Designing a minibinder against a DUF4265 protein

A phenylalanine on one of the target's strands sits between a strand and a helix of the starting binder, touching both. The target is a DUF4265 domain-containing protein from Bacteroidota, possibly just one domain of it, and the minibinder has 84 residues. Every structure and binding outcome here is computed, and none is measured.

Target sequence: MDKSIKVLFVQQVDDHFVTEGLWCTEEGEYYIVDNIPFIANRIALGDTIKVELDTEDNAYYFDDFVAVSGNSTIRVFPFNDSIIEEIRKQLLHLGCESEVFLERKIIAVNVPVDVNYKPVKEYLDNGEETGNWTYEESCLMHSV

Starting binder: RPLNMEGEDILIVFPGDMSVRDFLLSLFQARKEQARREGYADATADAEARARGGYRNPREIRRRAREAIASGEYPVVRLSVDER

Backbone model:
């Protein structure tokens, strides 16, 4: 039986707060991140974390990192949704998996540790330069 | 209002003078600028883990988020992602 829980990652930026719930799979006393984050920063698919149950609301919260996966997290923000599937297909060709938050036009991208990031970055830079999207390197574990 | 998201995937507490869209774009632009200034692209796995230090006080950040929600002074937006 899979032991997956939704873990809340609460982050502050200036006077703003963002909470994102990510599915994580139990691994002994720790948990493995099993979503590609859309909003949460510096988190990657496959990271190993500690989790705390908060009795105030009986929800599971991120507590600390135990080990990093070596994967990178990129977010792509296309300026129209007609190109989303083309972007996902090309990134998959380059070895990257992705999730889509269509309502907000966010493509969350996982770059596996063994993928050569240079061609991925070149693709992303080209689309940004030609005005098709902007992107961010939310968690960059790869050399460039 | 609790941080627990029964069925939602994202909760945002932000200043009430901008749309959710404008907030997200500004957040990502700010993170992009910070990463460029810090030389993120050359980080090793160990260096990146240390640079993640912005997560070092999760209980305190959680407490502050709850205080912001309880104050009633900030819009609270709850979003659901299909497929989650």

That phenylalanine is target F17. All replacements are in the binder, and each mutant is compared with the baseline, the best design so far.

1. Problem: Binder L3, in a loop, rests on target Y61, while R66 in helix 4 forms salt bridges with target D54, E56 and D57 and hydrogen-bonds to Y61. Is any binding penalty predicted from L3V/R66P? Solution: Yes, a penalty, so the baseline stays. The valine only grazes the target, and the proline makes no steady contact. Losing a positive charge beside an acidic patch probably hurts, and proline may disturb the helix, but the replacements are not separated.

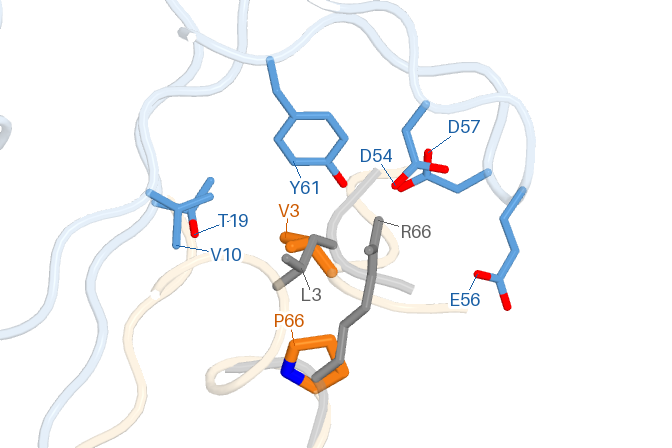
L3V/R66P near target D54, E56, D57 and Y61, with old side chains gray, new ones orange and target residues blue. Only one of the repeated predictions is pictured each time, with dashes for its possible hydrogen bonds; the text counts only contacts that most of the models share.

2. Problem: Binder R31 in helix 1 hydrogen-bonds to the backbone of target I39, touches N41 and lies near the like-charged R75; binder R52 has no steady contact. Should I prioritize R31D/R52L when choosing which binders to make? Solution: No particular reason; predicted binding is about unchanged, and the baseline stands. The leucine makes no steady contact either. The aspartate pairs with target R42 but sits against E136, perhaps exchanging one repulsion for another.

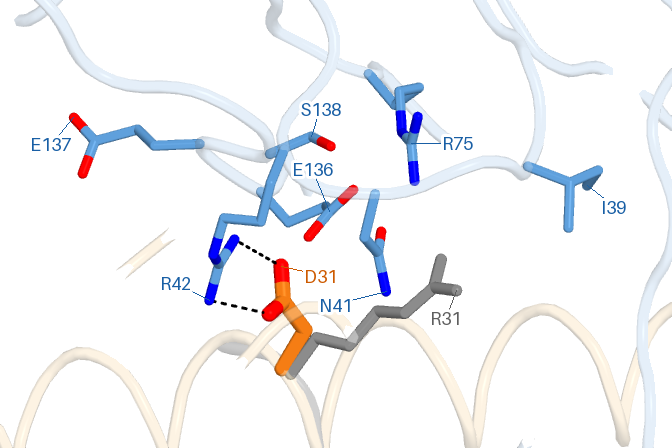
R31D among target I39, N41, R42, R75 and E136.

3. Problem: Binder G53 has no steady contact, while loop residue Y55 lies against target Q11, I43 and F62 and hydrogen-bonds to the N41 backbone. Would G53D/Y55D tighten or loosen the predicted grip? Solution: Neither, likely, and the pair is not kept. Neither aspartate engages the target steadily. A new salt bridge from binder E48 to target R42 may help offset the lost tyrosine contacts.

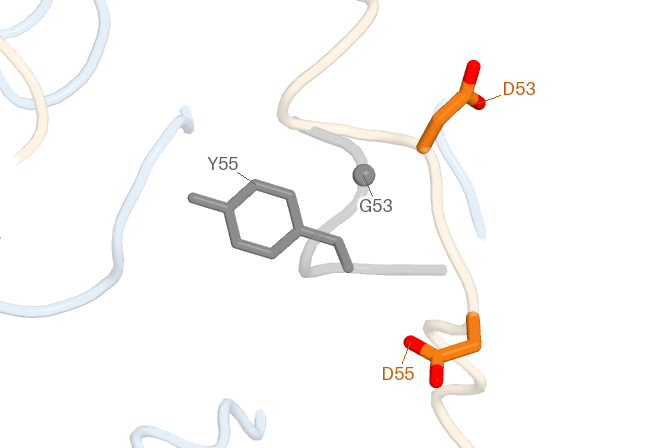
G53D/Y55D, with the old binder overlaid on the new pose and no target residue near enough to draw.

4. Problem: In helix 1, binder F23 touches target H16, and R31 meets target I39 and N41 close to R75. Does F23L/R31Y carry a predicted penalty? Solution: None; it's a bonus, and this mutant becomes the baseline. The leucine only brushes H16. The tyrosine keeps the hydrogen bond to the I39 backbone and packs against target V13 and N41. Adding a ring while removing a charge near R75 plausibly helps, though this pair cannot assign credit.

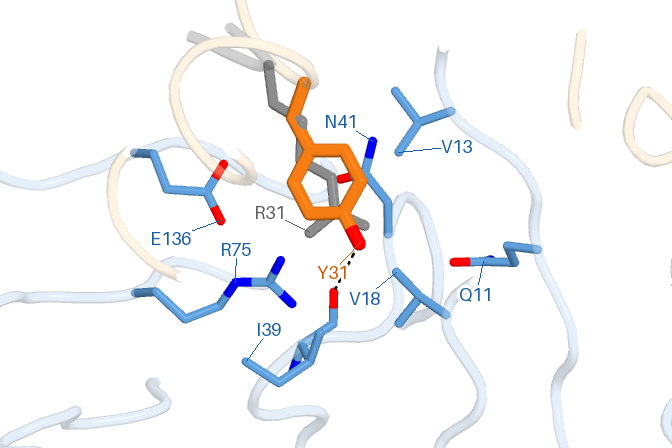
R31Y beside target V13, I39, N41 and R75.

5. Problem: Binder R62 in helix 4 forms salt bridges with target E52 and D54 and leans on Y61. Should R62V get priority? Solution: No particular reason; computed binding holds about level, so arginine stays. Valine gives up the salt bridges but packs against target V10 and Y61. Nonpolar contact may compensate for the lost charge pairing.

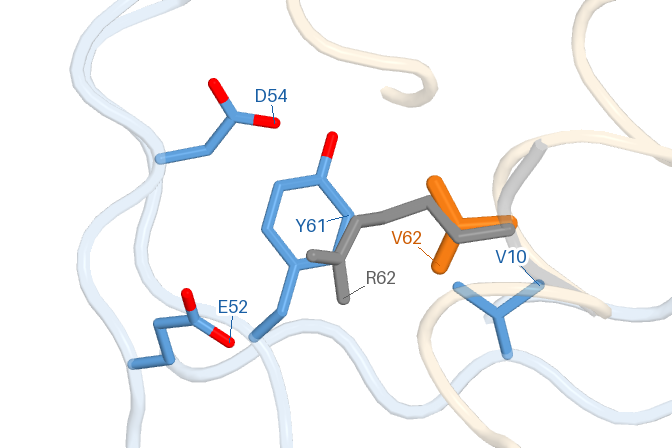
R62V with target V10, E52, D54 and Y61.

6. Problem: Binder F14, in the loop after strand 1, rests against target H16. Would F14S tighten or loosen the modelled grip? Solution: Tighten it, and S14 joins the baseline. Serine still touches H16 and adds a hydrogen bond to it. A small hydroxyl-bearing side chain seems to suit this polar target loop better than a bulky ring.

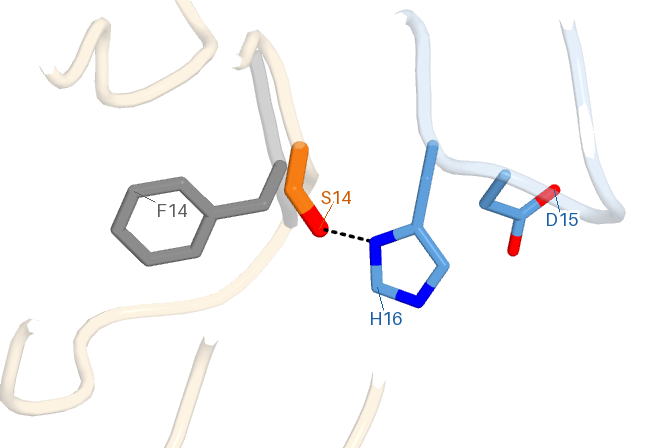
F14S next to target D15 and H16.

7. Problem: Binder Q34 in helix 1 grazes target V13, N41 and R42. The terminal R84 forms salt bridges with target E20 and E99, hydrogen-bonds to the G21 and I36 backbones, and touches N35 and F38. Is a penalty expected from Q34Y/R84K? Solution: Yes, and the pair is dropped. The tyrosine finds no steady partner, and the lysine only skims N35 and E99. Lysine probably cannot reproduce the network of arginine's branched tip, although binder Y31 also loses its hold on target V13 and I39.

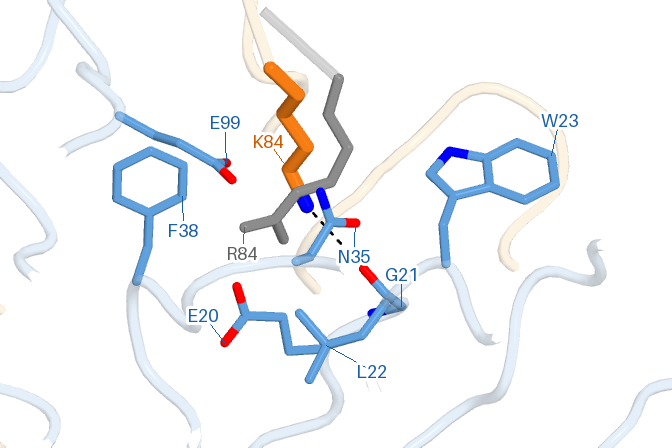
R84K near target E20, G21, N35, F38 and E99.

8. Problem: Binder I12 in strand 1 packs against target V18, and R37 in helix 1 pairs with target D14. Should I prioritize I12H/R37M? Solution: No, deprioritize it; predicted binding falls sharply, and the baseline remains. The complex cannot be modelled with confidence, so there are no reliable new contacts to read. A polar ring at a nonpolar strand contact could be responsible, as could the lost charge pair.

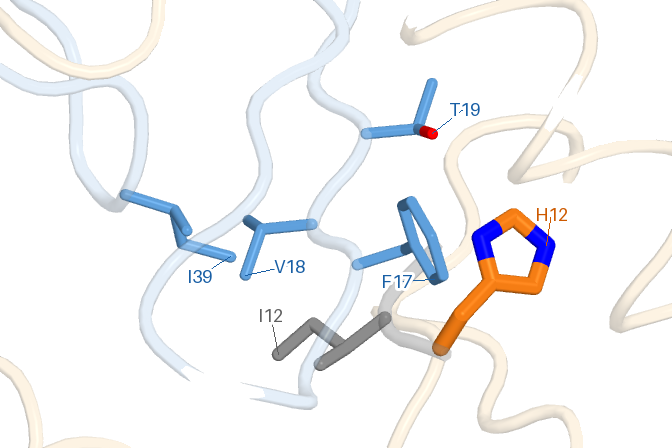
I12H by target F17, V18, T19 and I39.

9. Problem: Binder L11 pairs its backbone with target T19, and R50 in helix 3 lies on target R42 and F65. Would L11M/R50K tighten or loosen the predicted grip? Solution: Neither, likely, so neither is adopted. Methionine keeps the strand pairing and adds packing on T19. Lysine pairs with target D47, hydrogen-bonds to the R42 backbone and touches F65 and V68. The contacts do not explain why these additions bring no clear gain.

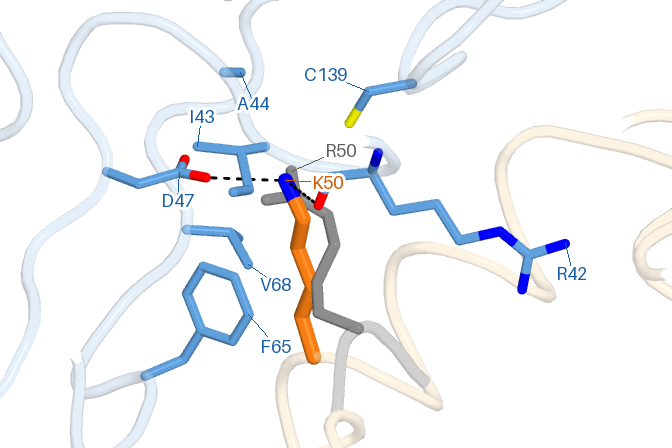
R50K among target R42, D47, F65 and V68.

10. Problem: Binder Y31 contacts target V13, N41 and the I39 backbone, while R62 meets target E52, D54 and Y61. Any predicted penalty from Y31H/R62I? Solution: Yes, a penalty, and the baseline is retained. Histidine hydrogen-bonds to target N41 and E136 but leaves V13 and I39. Isoleucine packs on target V10 and Y61, as the tolerated valine did. That makes the smaller, more polar ring at 31 the likelier cause, without proving it.

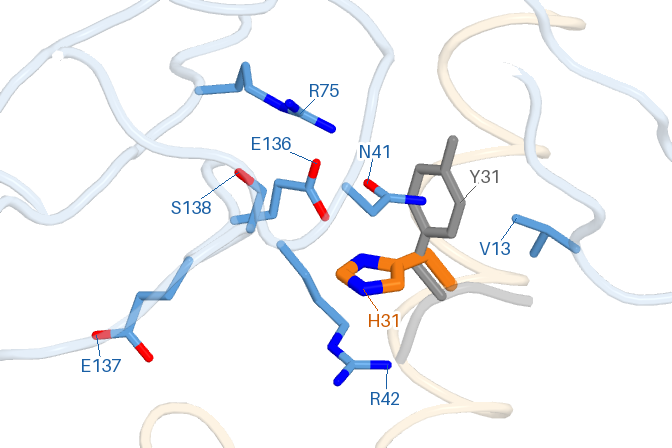
Y31H with target V13, N41, E136 and S138.

11. Problem: Binder I12 sits against target V18. Should I move I12V up the queue? Solution: No particular reason; expected binding is much the same, and isoleucine stays. Valine makes only faint contact with target F17 and V18. It remains nonpolar and well suited to a strand, which may be enough here.

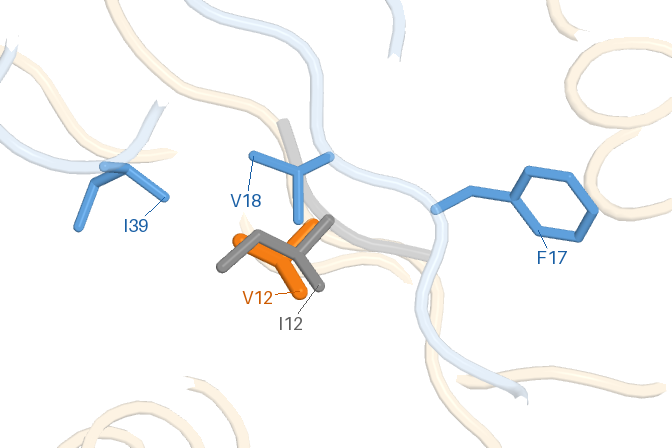
I12V beside target F17, V18 and I39.

12. Problem: Binder L27 in helix 1 packs against target H16 and V18, and A47 in helix 3 just reaches target V68. Would L27V/A47P tighten or loosen the computed grip? Solution: Tighten it, and both enter the baseline. Valine keeps the leucine's partners, while proline settles against target F65 and V66. Nearby, binder A43 and T44 gain contacts with target R42 and C139, respectively. Proline may seat this region on a nonpolar patch, but the gain belongs to the pair.

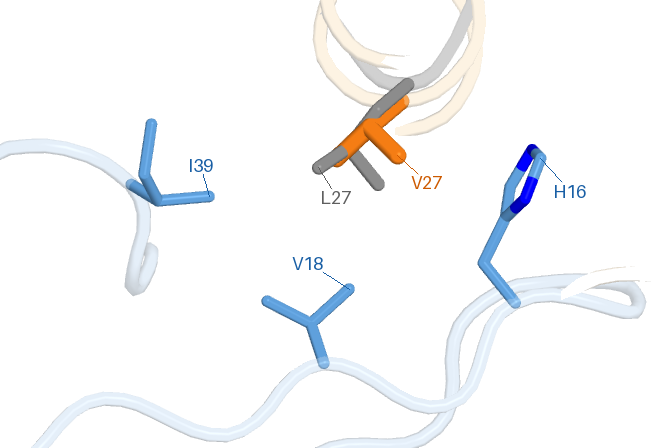
L27V near target H16, V18 and I39.

13. Problem: Binder Y31 now packs against target Q11, V13, I39 and N41, hydrogen-bonding to Q11 and the I39 backbone. Is there a predicted penalty for Y31R? Solution: Yes, a large one, so tyrosine stays. Arginine keeps those hydrogen bonds and most of the packing, but brings a positive charge close to target R75. Repulsion and loss of the rigid ring are the likely costs. This lone replacement shows that position 31 matters in this baseline.

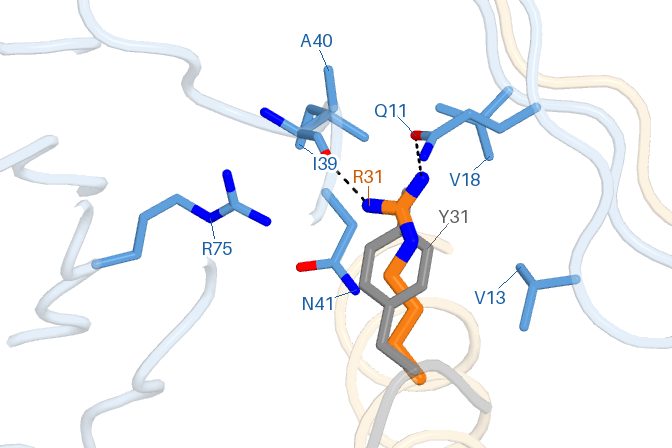
Y31R among target Q11, V13, I39, N41 and R75.

14. Problem: Binder Y31 has those same contacts, and R64 in helix 4 hydrogen-bonds to target Q12 and lies on F17. Should I prioritize Y31R/R64K? Solution: No; modelled binding falls steeply, and the mutant is set aside. R31 again sits near target R75, while lysine keeps F17 but loses the bond to Q12. Y31R alone causes a large drop, so little can be concluded about R64K.

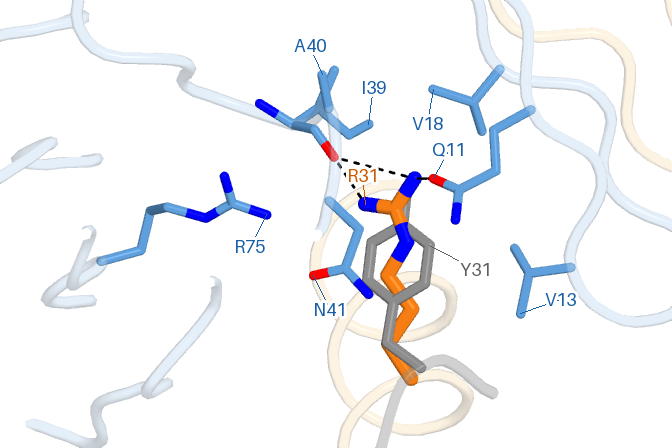
Y31R in the Y31R/R64K mutant, with target Q11, V13, I39, N41 and R75.

15. Problem: Binder S14 touches and hydrogen-bonds to target H16. Would S14R tighten or loosen the expected grip? Solution: Loosen it, so serine is retained. Arginine touches H16 without the hydrogen bond, as phenylalanine did. Both comparisons suggest that this spot favors a short side chain able to bond to the histidine.

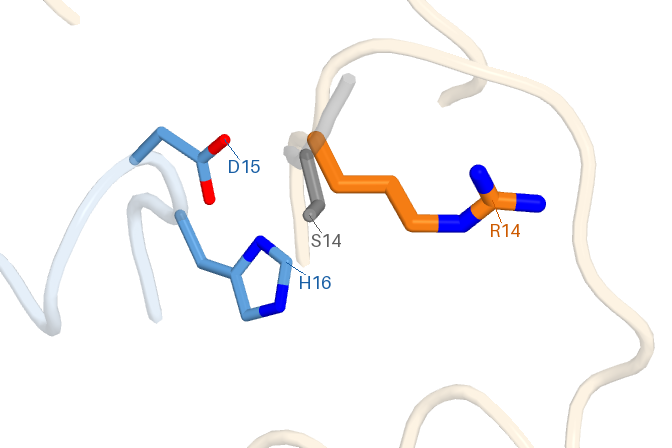
S14R beside target D15 and H16.

16. Problem: Binder L79 in strand 2 rests on target F101. Any computed penalty from L79M? Solution: None, and no bonus either; leucine stays. Methionine packs against the same ring, so either of these similarly sized nonpolar side chains appears to serve.

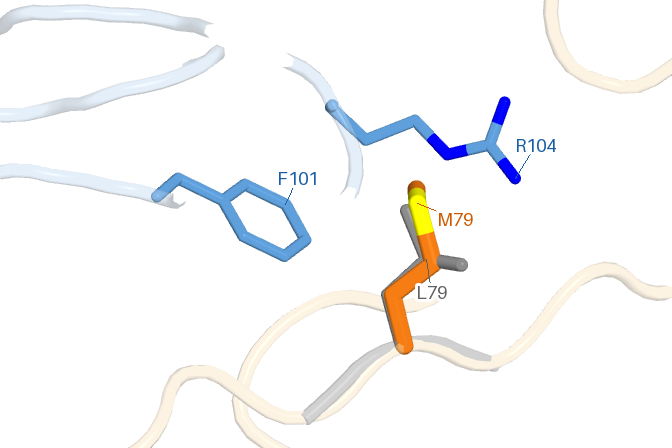
L79M near target F101 and R104.

17. Problem: Binder R1, at the start of the chain, makes only glancing contact with target D57. Should R1P get priority? Solution: No particular reason; predicted binding scarcely moves, and the baseline is unchanged. Proline has no steady contact, though binder N4 picks up target D57. The first side chain probably contributes little.

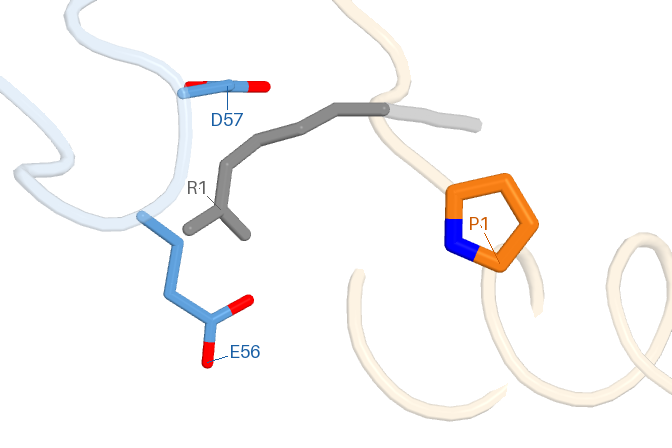
R1P near target E56 and D57.

The best design is mutant 12, which carries F14S/F23L/L27V/R31Y/A47P. It is predicted to bind far better than the starting design, with a confidently modelled interface.

Final binder: RPLNMEGEDILIVSPGDMSVRDLLLSVFQAYKEQARREGYADATADPEARARGGYRNPREIRRRAREAIASGEYPVVRLSVDER

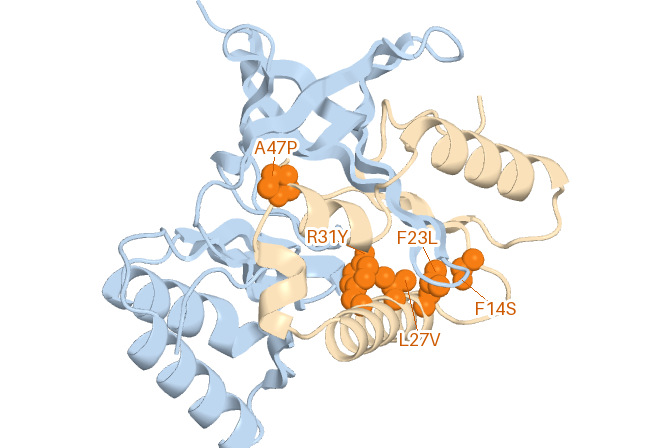
The final complex, with the target pale blue, the binder pale orange and side chains that differ from the start as orange spheres.

What does this target want from a binder? The predictions favor a strand whose backbone, at binder D9, L11 and V13, pairs with target G21, T19 and F17. Nonpolar side chains surround it: binder I10, L79 and V81 cover target F101, I12 and V27 meet target V18, and I61 and A65 meet target F17. The conservative replacements tried at 12 and 79 are tolerated.

The clearest predicted preferences are tyrosine at binder 31, a neutral ring beside target Q11, V13, I39 and N41, and a small hydrogen-bonding serine at 14, facing target H16. Proline at 47, against target F65 and V66, is favored together with V27. Binder R66 and R84 complement acidic target patches and look worth keeping, though each is replaced only as part of a pair. Not every extensive contact is essential: mutants lacking Y55 or R62 hold about level against their baselines.

The predictions disfavor arginine at binder 31, near target R75, and bulky phenylalanine or arginine at 14. They also argue against the pairs L3V/R66P, Q34Y/R84K, Y31H/R62I and especially I12H/R37M.